The target is the ATPase SWSAP1 from placental mammals: MPAAGPPLLLLGTPGSGKTALLFAAALEAAGEGQGPVLFLTRRPLQSMPRGTGTTLDPMRLQKIRFQYPPSTRELFRLLCSAHEAPGPAPSLLLLDGLEEYLAEDPEPQEAAYLIALLLDTAAHFSHRLGPGRDCGLMVALQTQEEAGSGDVLHLALLQRYFPAQCWLQPDAPGPGEHGLRACLEPGGLGPRTEWWVTFRSDGEMMIAPWPTQAGDPSSGKGSSSGGQP

The starting design is a minibinder of 88 residues: MVEDKPFGAMKILRLNRYMSRVGNSEEEKEERVDDLMELKKNLTLELVKKILDDMKKTNKKLPGDKKLKELIKEAEEFYEEFKKEEEQ

Structure prediction before any mutation:
Amino acid sequence: MPAAGPPLLLLGTPGSGKTALLFAAALEAAGEGQGPVLFLTRRPLQSMPRGTGTTLDPMRLQKIRFQYPPSTRELFRLLCSAHEAPGPAPSLLLLDGLEEYLAEDPEPQEAAYLIALLLDTAAHFSHRLGPGRDCGLMVALQTQEEAGSGDVLHLALLQRYFPAQCWLQPDAPGPGEHGLRACLEPGGLGPRTEWWVTFRSDGEMMIAPWPTQAGDPSSGKGSSSGGQP
Amino acid sequence: MVEDKPFGAMKILRLNRYMSRVGNSEEEKEERVDDLMELKKNLTLELVKKILDDMKKTNKKLPGDKKLKELIKEAEEFYEEFKKEEEQ
């Protein structure tokens, strides 16, 4: 099986779909013969995120270990004692809401310390998993629409630790549809790609190339596969 | 200078994290968390020195641990650079 991808930073404003995408990634990583997954969030999920479908696979859900450290100190305690955690090492570590563990106006080093601890924890889990398996890392960070100076400095630091970044924006497509535009910055020399993520009425998450690429999702390859809904 | 401090902090954080792997008592675990909380809040020469001294004591208990020696060397280099910048 291919190795896990690089650490991924998921960025977006409130309501941009970060939690839904993280949860979808957790379910995917919890497939048959995969997992477990460690999902860290300060706030328990109040309802299932969109894109999980009307029927959750309970076997996958059972492989997702949710933990809710209520403070930065408890998060640090959890991460520092990860080597003592019972059971199999996770193959994916997720943190939803990195900003929930930072001061309101954090110094750049504050974010770097927390990110470094997360990276070191994922590396420890990769060592426990053994050859041929790696623990992935996905972290969601809420961006603010402020015209402040802090975002530029934090982006430079984030790029040192997260070569792969995914920017989420609420979609702009037609009326009655809900979705988001996902821009993947793969880091290094990889190409930037853009995707349209939509949530169908049956609860499925659908991913398609954004229409400004080689094909228009409404007209291109769609006509050749017109037998599908 | 901003770039150097976060990079140097990673060296101290990795050293402190490594100590968490070798420490066993609940008091030692809590001290490591306290150090991390203080490091995140306020990176000072005093805190870096404290962590470095703790690691050197552990090195005496684990004299064959090559990874610990490597981490100590990197942290000492950071401490000396940090000390020179503070004297400016």

The site lies on target helices. It combines nonpolar and aromatic residues (F76, C80, A112, Y113, A116, L117, Y161) with charged ones (R73, R77, E84, E110, D120, R160) and the histidines H83 and H124. The binder meets it with helices 1 and 2, and all edits are made in the binder. Every structure here, and every gain, loss or tie, is estimated by computation rather than measured.

Trial 1 makes R21K/L43I (R21→K/L43→I), and predicted binding is essentially unchanged. In helix 1, R21 only grazes target H83, whereas lysine rests against it and adds a backbone hydrogen bond. Loop position 43 brushes target Y113 with either side chain. Both edits conserve chemical character, and the starting design is kept.

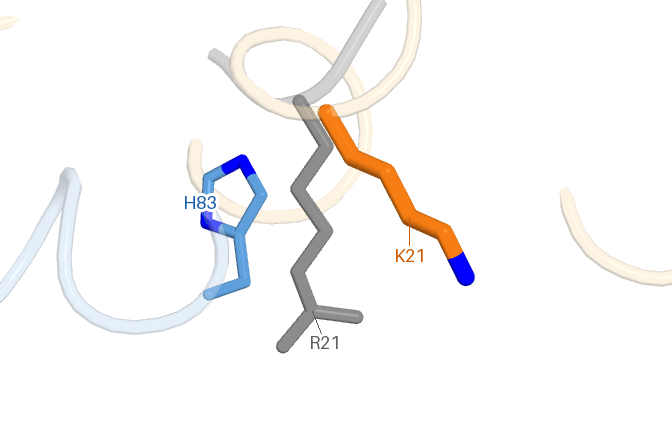
R21→K beside target H83, with the old binder overlaid on the new pose; in close-ups, old side chains are gray, new ones orange and target residues blue. Only one of the repeated predictions is pictured each time, with dashes for its possible hydrogen bonds; some don't hold up in repeat predictions, and the text doesn't count them.

Trial 2, P6→W/D34→W/K40→F, ranks lower. P6 lies against target A112, while in helix 2, D34 forms a salt bridge with target R73 and K40 forms one with target E110. The variant cannot be placed reliably. Lost charge pairs or the bulk of the aromatic rings could be responsible.

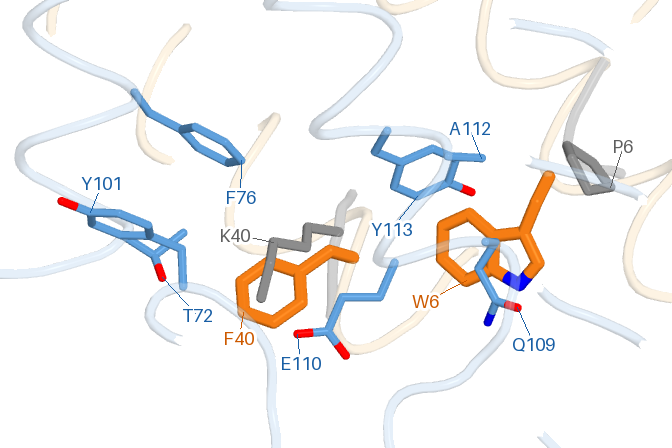
K40→F and P6→W on the earlier pose, near target F76, E110, A112 and Y113.

In trial 3, R17→S/M37→Q is predicted to impair binding. R17 pairs with target D120 and hydrogen-bonds to the backbone of target L79, and M37 lies across target T72, R73 and F76. No dependable pose emerges. Serine probably falls short of arginine's partners, and glutamine is a more polar neighbor for the F76 ring.

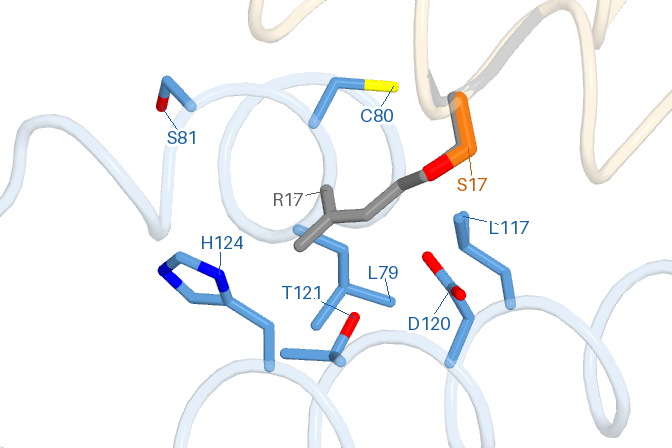
R17→S on the earlier pose, near target L79, D120 and T121.

With R21→V/V33→I in trial 4, the modelled interface improves. V21 settles against target H83. In helix 2, I33 keeps valine's contacts with target R73 and R77 and also reaches C80, which binder L36 no longer touches. Closer nonpolar packing is a plausible cause, though the credit cannot be divided between the edits. This becomes the best design so far.

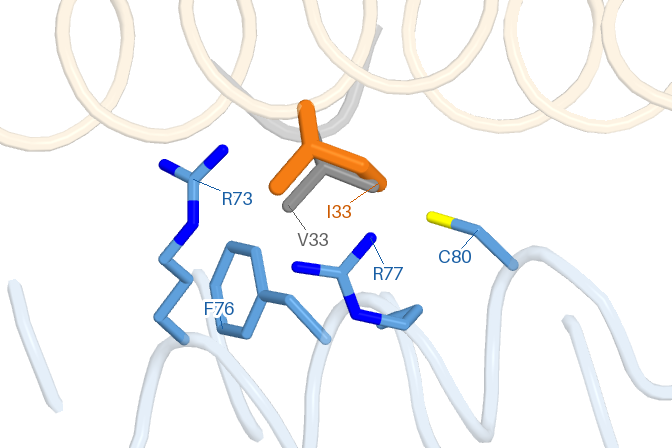
V33→I among target R73, F76, R77 and C80.

Trial 5 brings R14→V/V21→A/M37→I, and computed binding goes down sharply. Valine cannot keep the salt bridge from R14 to target D120, alanine offers target H83 less surface, and isoleucine may fit target R73 and F76 less well than flexible methionine. With the pose uncertain, any of these could contribute.

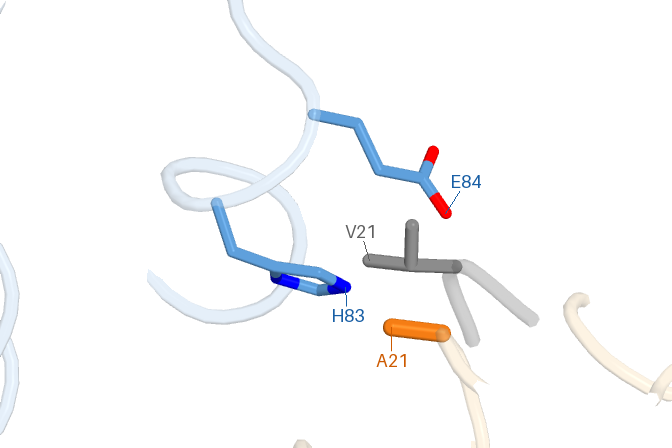
V21→A beside target H83 and E84.

Predicted binding is much weaker in trial 6, L13→K/R17→V. L13 sits against target Y113, while R17 bridges to target D120, hydrogen-bonds to T121 and contacts C80, H83 and H124. No convincing complex forms. The pair likely puts a charge into a nonpolar patch while removing one that has a partner.

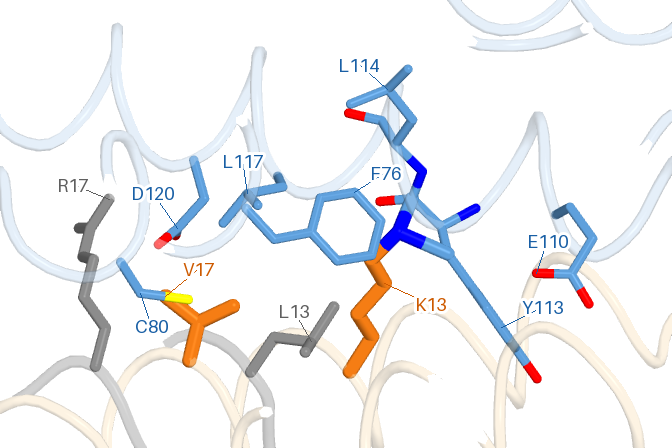
R17→V and L13→K near target C80, Y113, L117 and D120.

Trial 7, R17→D/V21→M/L36→R, ranks far lower. The edits replace the partners of target D120, H83 and F76, and the binder's position becomes uncertain. Aspartate would be expected to repel D120, and arginine is probably a poor substitute for leucine against F76.

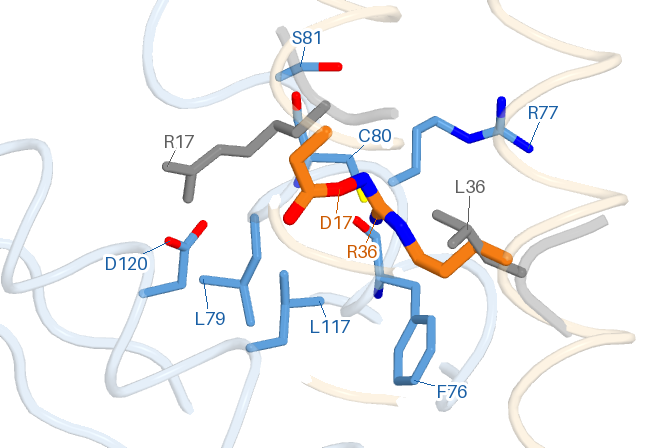
R17→D and L36→R on the earlier pose, near target F76, C80 and D120.

Under R17→S/E30→L in trial 8, the modelled interface deteriorates severely. Besides R17's network, the variant gives up the salt bridges from E30, in helix 2, to target R73 and R77, and it has no reliable pose. Every replacement of R17 so far accompanies a loss, although always alongside other edits.

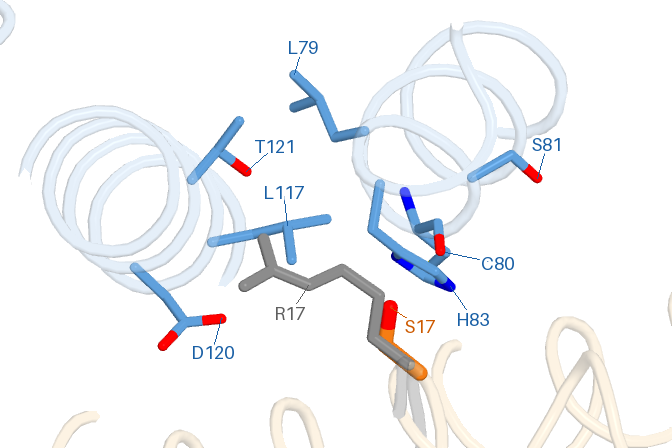
R17→S on the earlier pose, near target H83, D120 and T121.

Trial 9 introduces A9→G/K41→L and is predicted to impair binding greatly. A9 rests on target Y113, and K41 only skims target E110. The variant's placement is unresolved. Glycine removes a contacting methyl group and may loosen helix 1, but the leucine could also be involved.

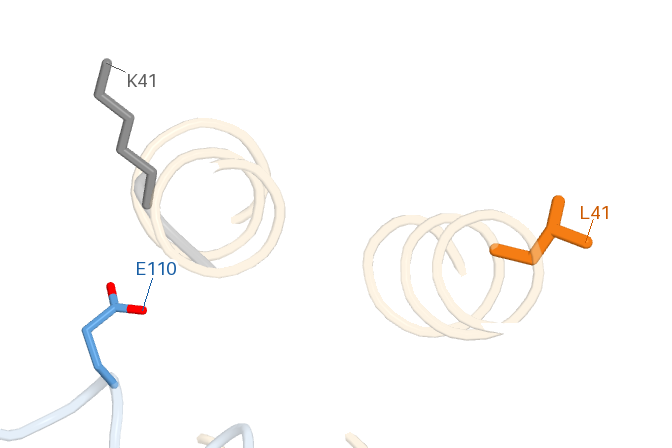
K41→L on the earlier pose, beside target E110.

In trial 10, V2→I leaves computed binding about level. Neither side chain, at the start of helix 1, holds a steady contact with the target. Binder L36 regains target C80 without evident benefit, and V2 stays.

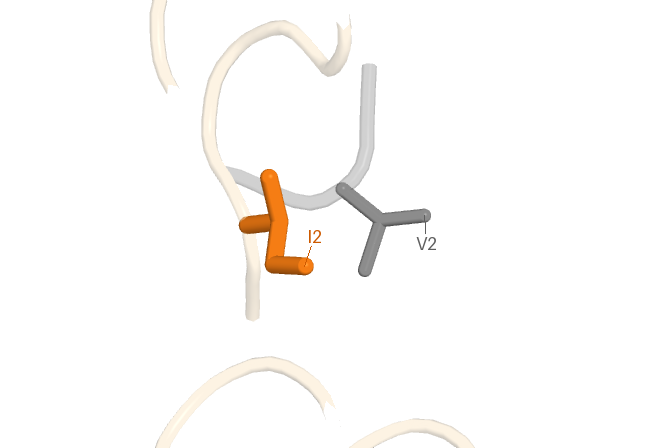
V2→I, with the old binder overlaid on the new pose and no target residue close enough to draw.

Trial 11, L43→G, ranks much lower. The leucine makes only a glancing contact with target Y113, so the contacts do not explain the drop or the loss of a trustworthy pose. Since isoleucine was tolerated in trial 1, a bulky nonpolar residue may support the binder's own structure at this loop.

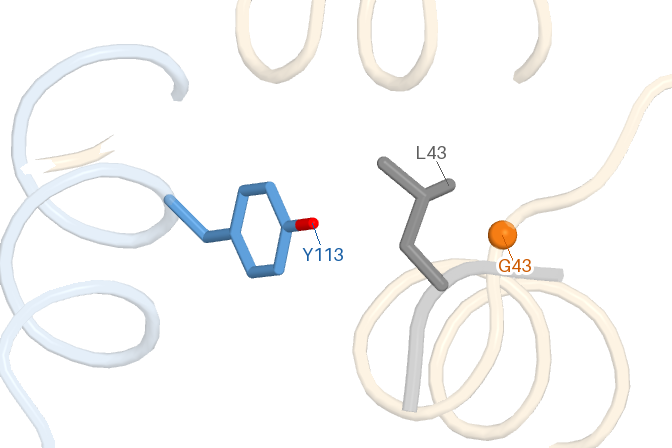
L43→G beside target Y113.

For M10→R/K40→L in trial 12, predicted binding is far weaker. M10 covers target A116, L119 and D120, while K40 lies along target F76 and Y113 and pairs with E110. No credible pose remains. Each edit swaps the character of a contact, one adding charge and the other removing it, and their effects cannot be separated.

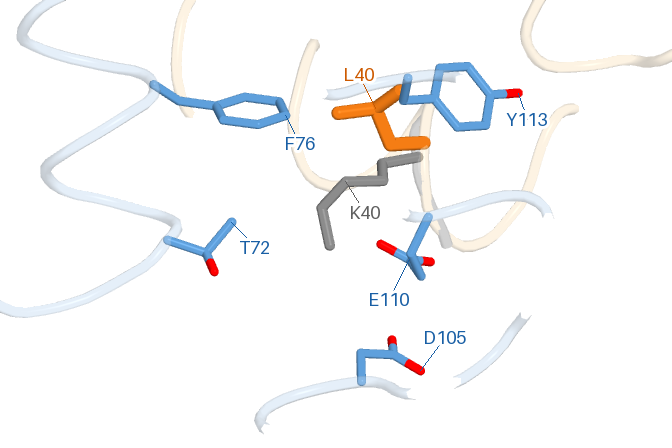
K40→L on the earlier pose, near target F76, E110 and Y113.

Trial 13 combines V21→R/K40→G/N42→G and ranks about the same. R21 still contacts target H83. G40 loses the salt bridge and merely brushes target E110 and Y113, while binder I33 leaves target C80. In exchange, G42 comes near target Q109, binder K41 gains a backbone hydrogen bond to Q109, and R17 leans on target T121. These gains may offset the losses, so K40 appears dispensable in this setting. The edits are not kept.

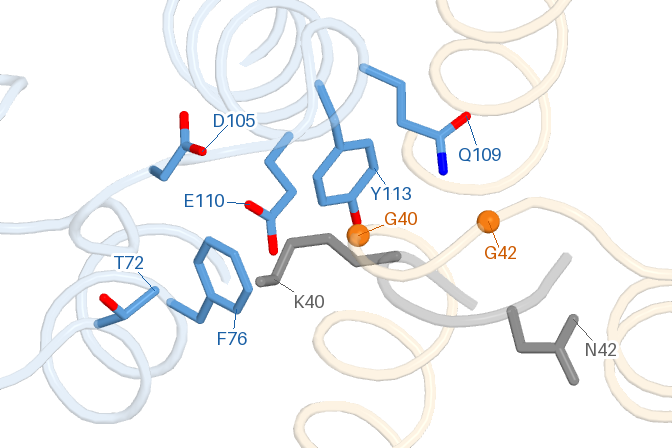
K40→G and N42→G near target Q109, E110 and Y113.

Computed binding falls steeply in trial 14, with E30→I. Isoleucine cannot replace glutamate's salt bridges to target R73 and R77, and the complex is no longer modelled with confidence. As a lone edit, it is direct evidence that the predictions favor an acid facing these arginines.

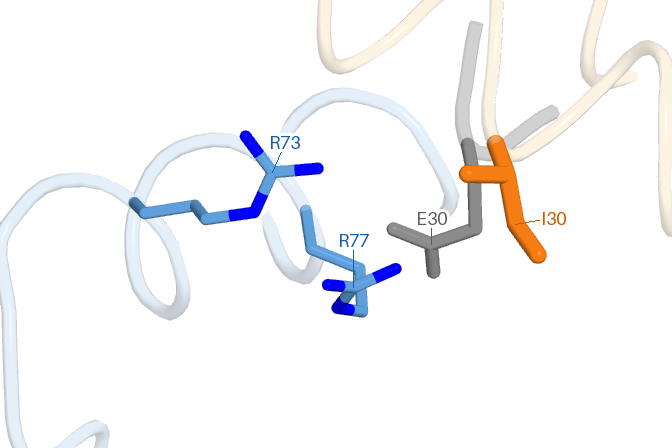
E30→I on the earlier pose, facing target R73 and R77.

Trial 15, M10→R/K11→M/K67→E, is predicted to improve binding. None of the new side chains contacts the target steadily: position 10 leaves target A116, L119 and D120, and position 67, in helix 4, loses a faint touch on target H127. The pose shifts, bringing binder K5, I12 and L13 onto target Y161, Y113 and A116, respectively. Meanwhile P6 leaves target A112, and R14 and R17 lose their bridges to target D120. The gain seems to come from reseating helix 1. M10→R, also present in trial 12, is evidently tolerable in this company, and all three edits enter the best design so far.

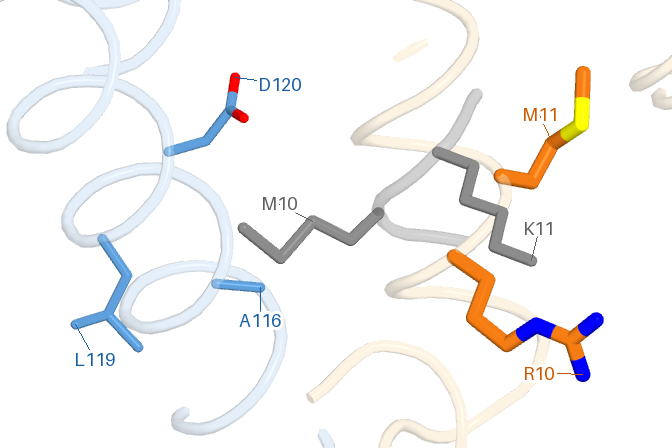
M10→R and K11→M near target A116, L119 and D120.

The modelled interface deteriorates in trial 16, with E30→W/K40→Y. W30 lies against target R73 and R77, and Y40 against target F76, E110, Y113 and L114, but the salt bridges at both positions disappear. The pose moves, adding contacts with target D120 and H83 while undoing those just gained by K5, I12 and L13. Aromatic packing apparently does not make up for these losses.

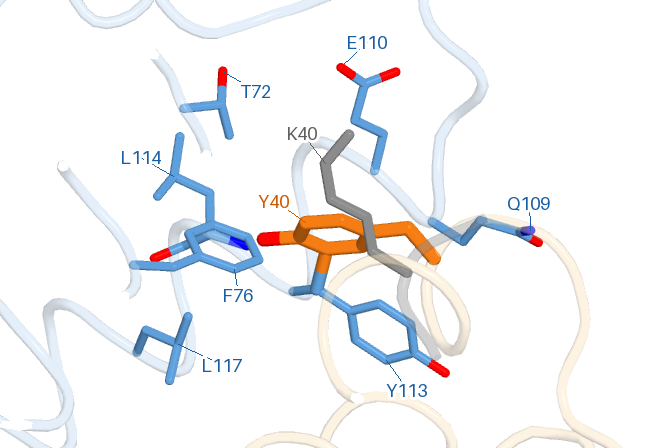
K40→Y among target F76, E110, Y113 and L114.

In trial 17, P6→V makes predicted binding much stronger. Proline touches target Q109, whereas valine nestles against target A116 and Y161. The pose shifts again: binder V2 reaches target Q109, E3 pairs with target R160, and A9 meets target L117, replacing the contacts that K5, I12 and L13 gained in trial 15. Valine supplies a compact nonpolar side chain and restores the backbone NH that proline lacks, and either may help helix 1 settle. The edit is kept.

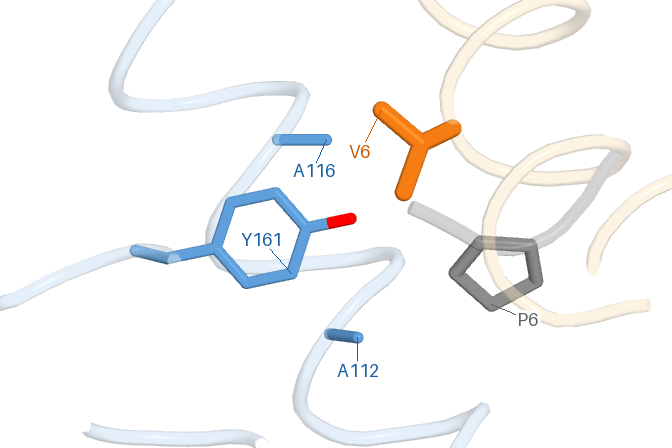
P6→V near target A112, A116 and Y161, with the old binder overlaid on the new pose.

The best design overall carries P6→V/M10→R/K11→M/R21→V/V33→I/K67→E. It ranks far above the start, and its interface is predicted with confidence.

Its sequence is: MVEDKVFGARMILRLNRYMSVVGNSEEEKEERIDDLMELKKNLTLELVKKILDDMKKTNKKLPGDKELKELIKEAEEFYEEFKKEEEQ

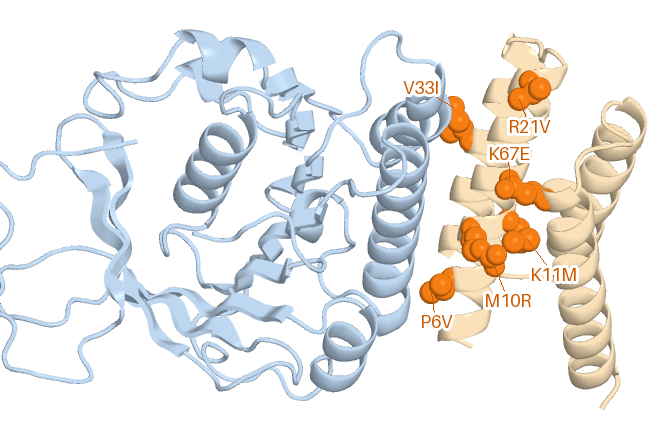
The final complex, with the target pale blue, the binder pale orange and side chains that differ from the start as orange spheres.

Against this target, the predictions favor two helices that combine nonpolar packing with matched charges. On helix 1, a compact hydrophobic residue at position 6 suits target A116 and Y161, with A9 and L13 covering target Y113 and L117 between them. On helix 2, I33, L36, M37 and L39 cover the surface around target F76, C80 and Y113.

The clearest charge preference is for glutamate at position 30, facing target R73 and R77. Arginines at 14 and 17 pair with target D120 in the final model, though their support comes from combined edits and their bridges vary with the pose. Binder E3, K29, D34 and K40 complement target R160, E84, R73 and E110, respectively, with K40 replaceable in at least one setting.

The predictions disfavor a nonpolar residue at 30 and glycine at 43. With less certainty, because the edits came in groups, they also argue against glycine at 9, a positive charge at 13 or 36, short side chains at 17, and large aromatics in place of the charged residues of helix 2.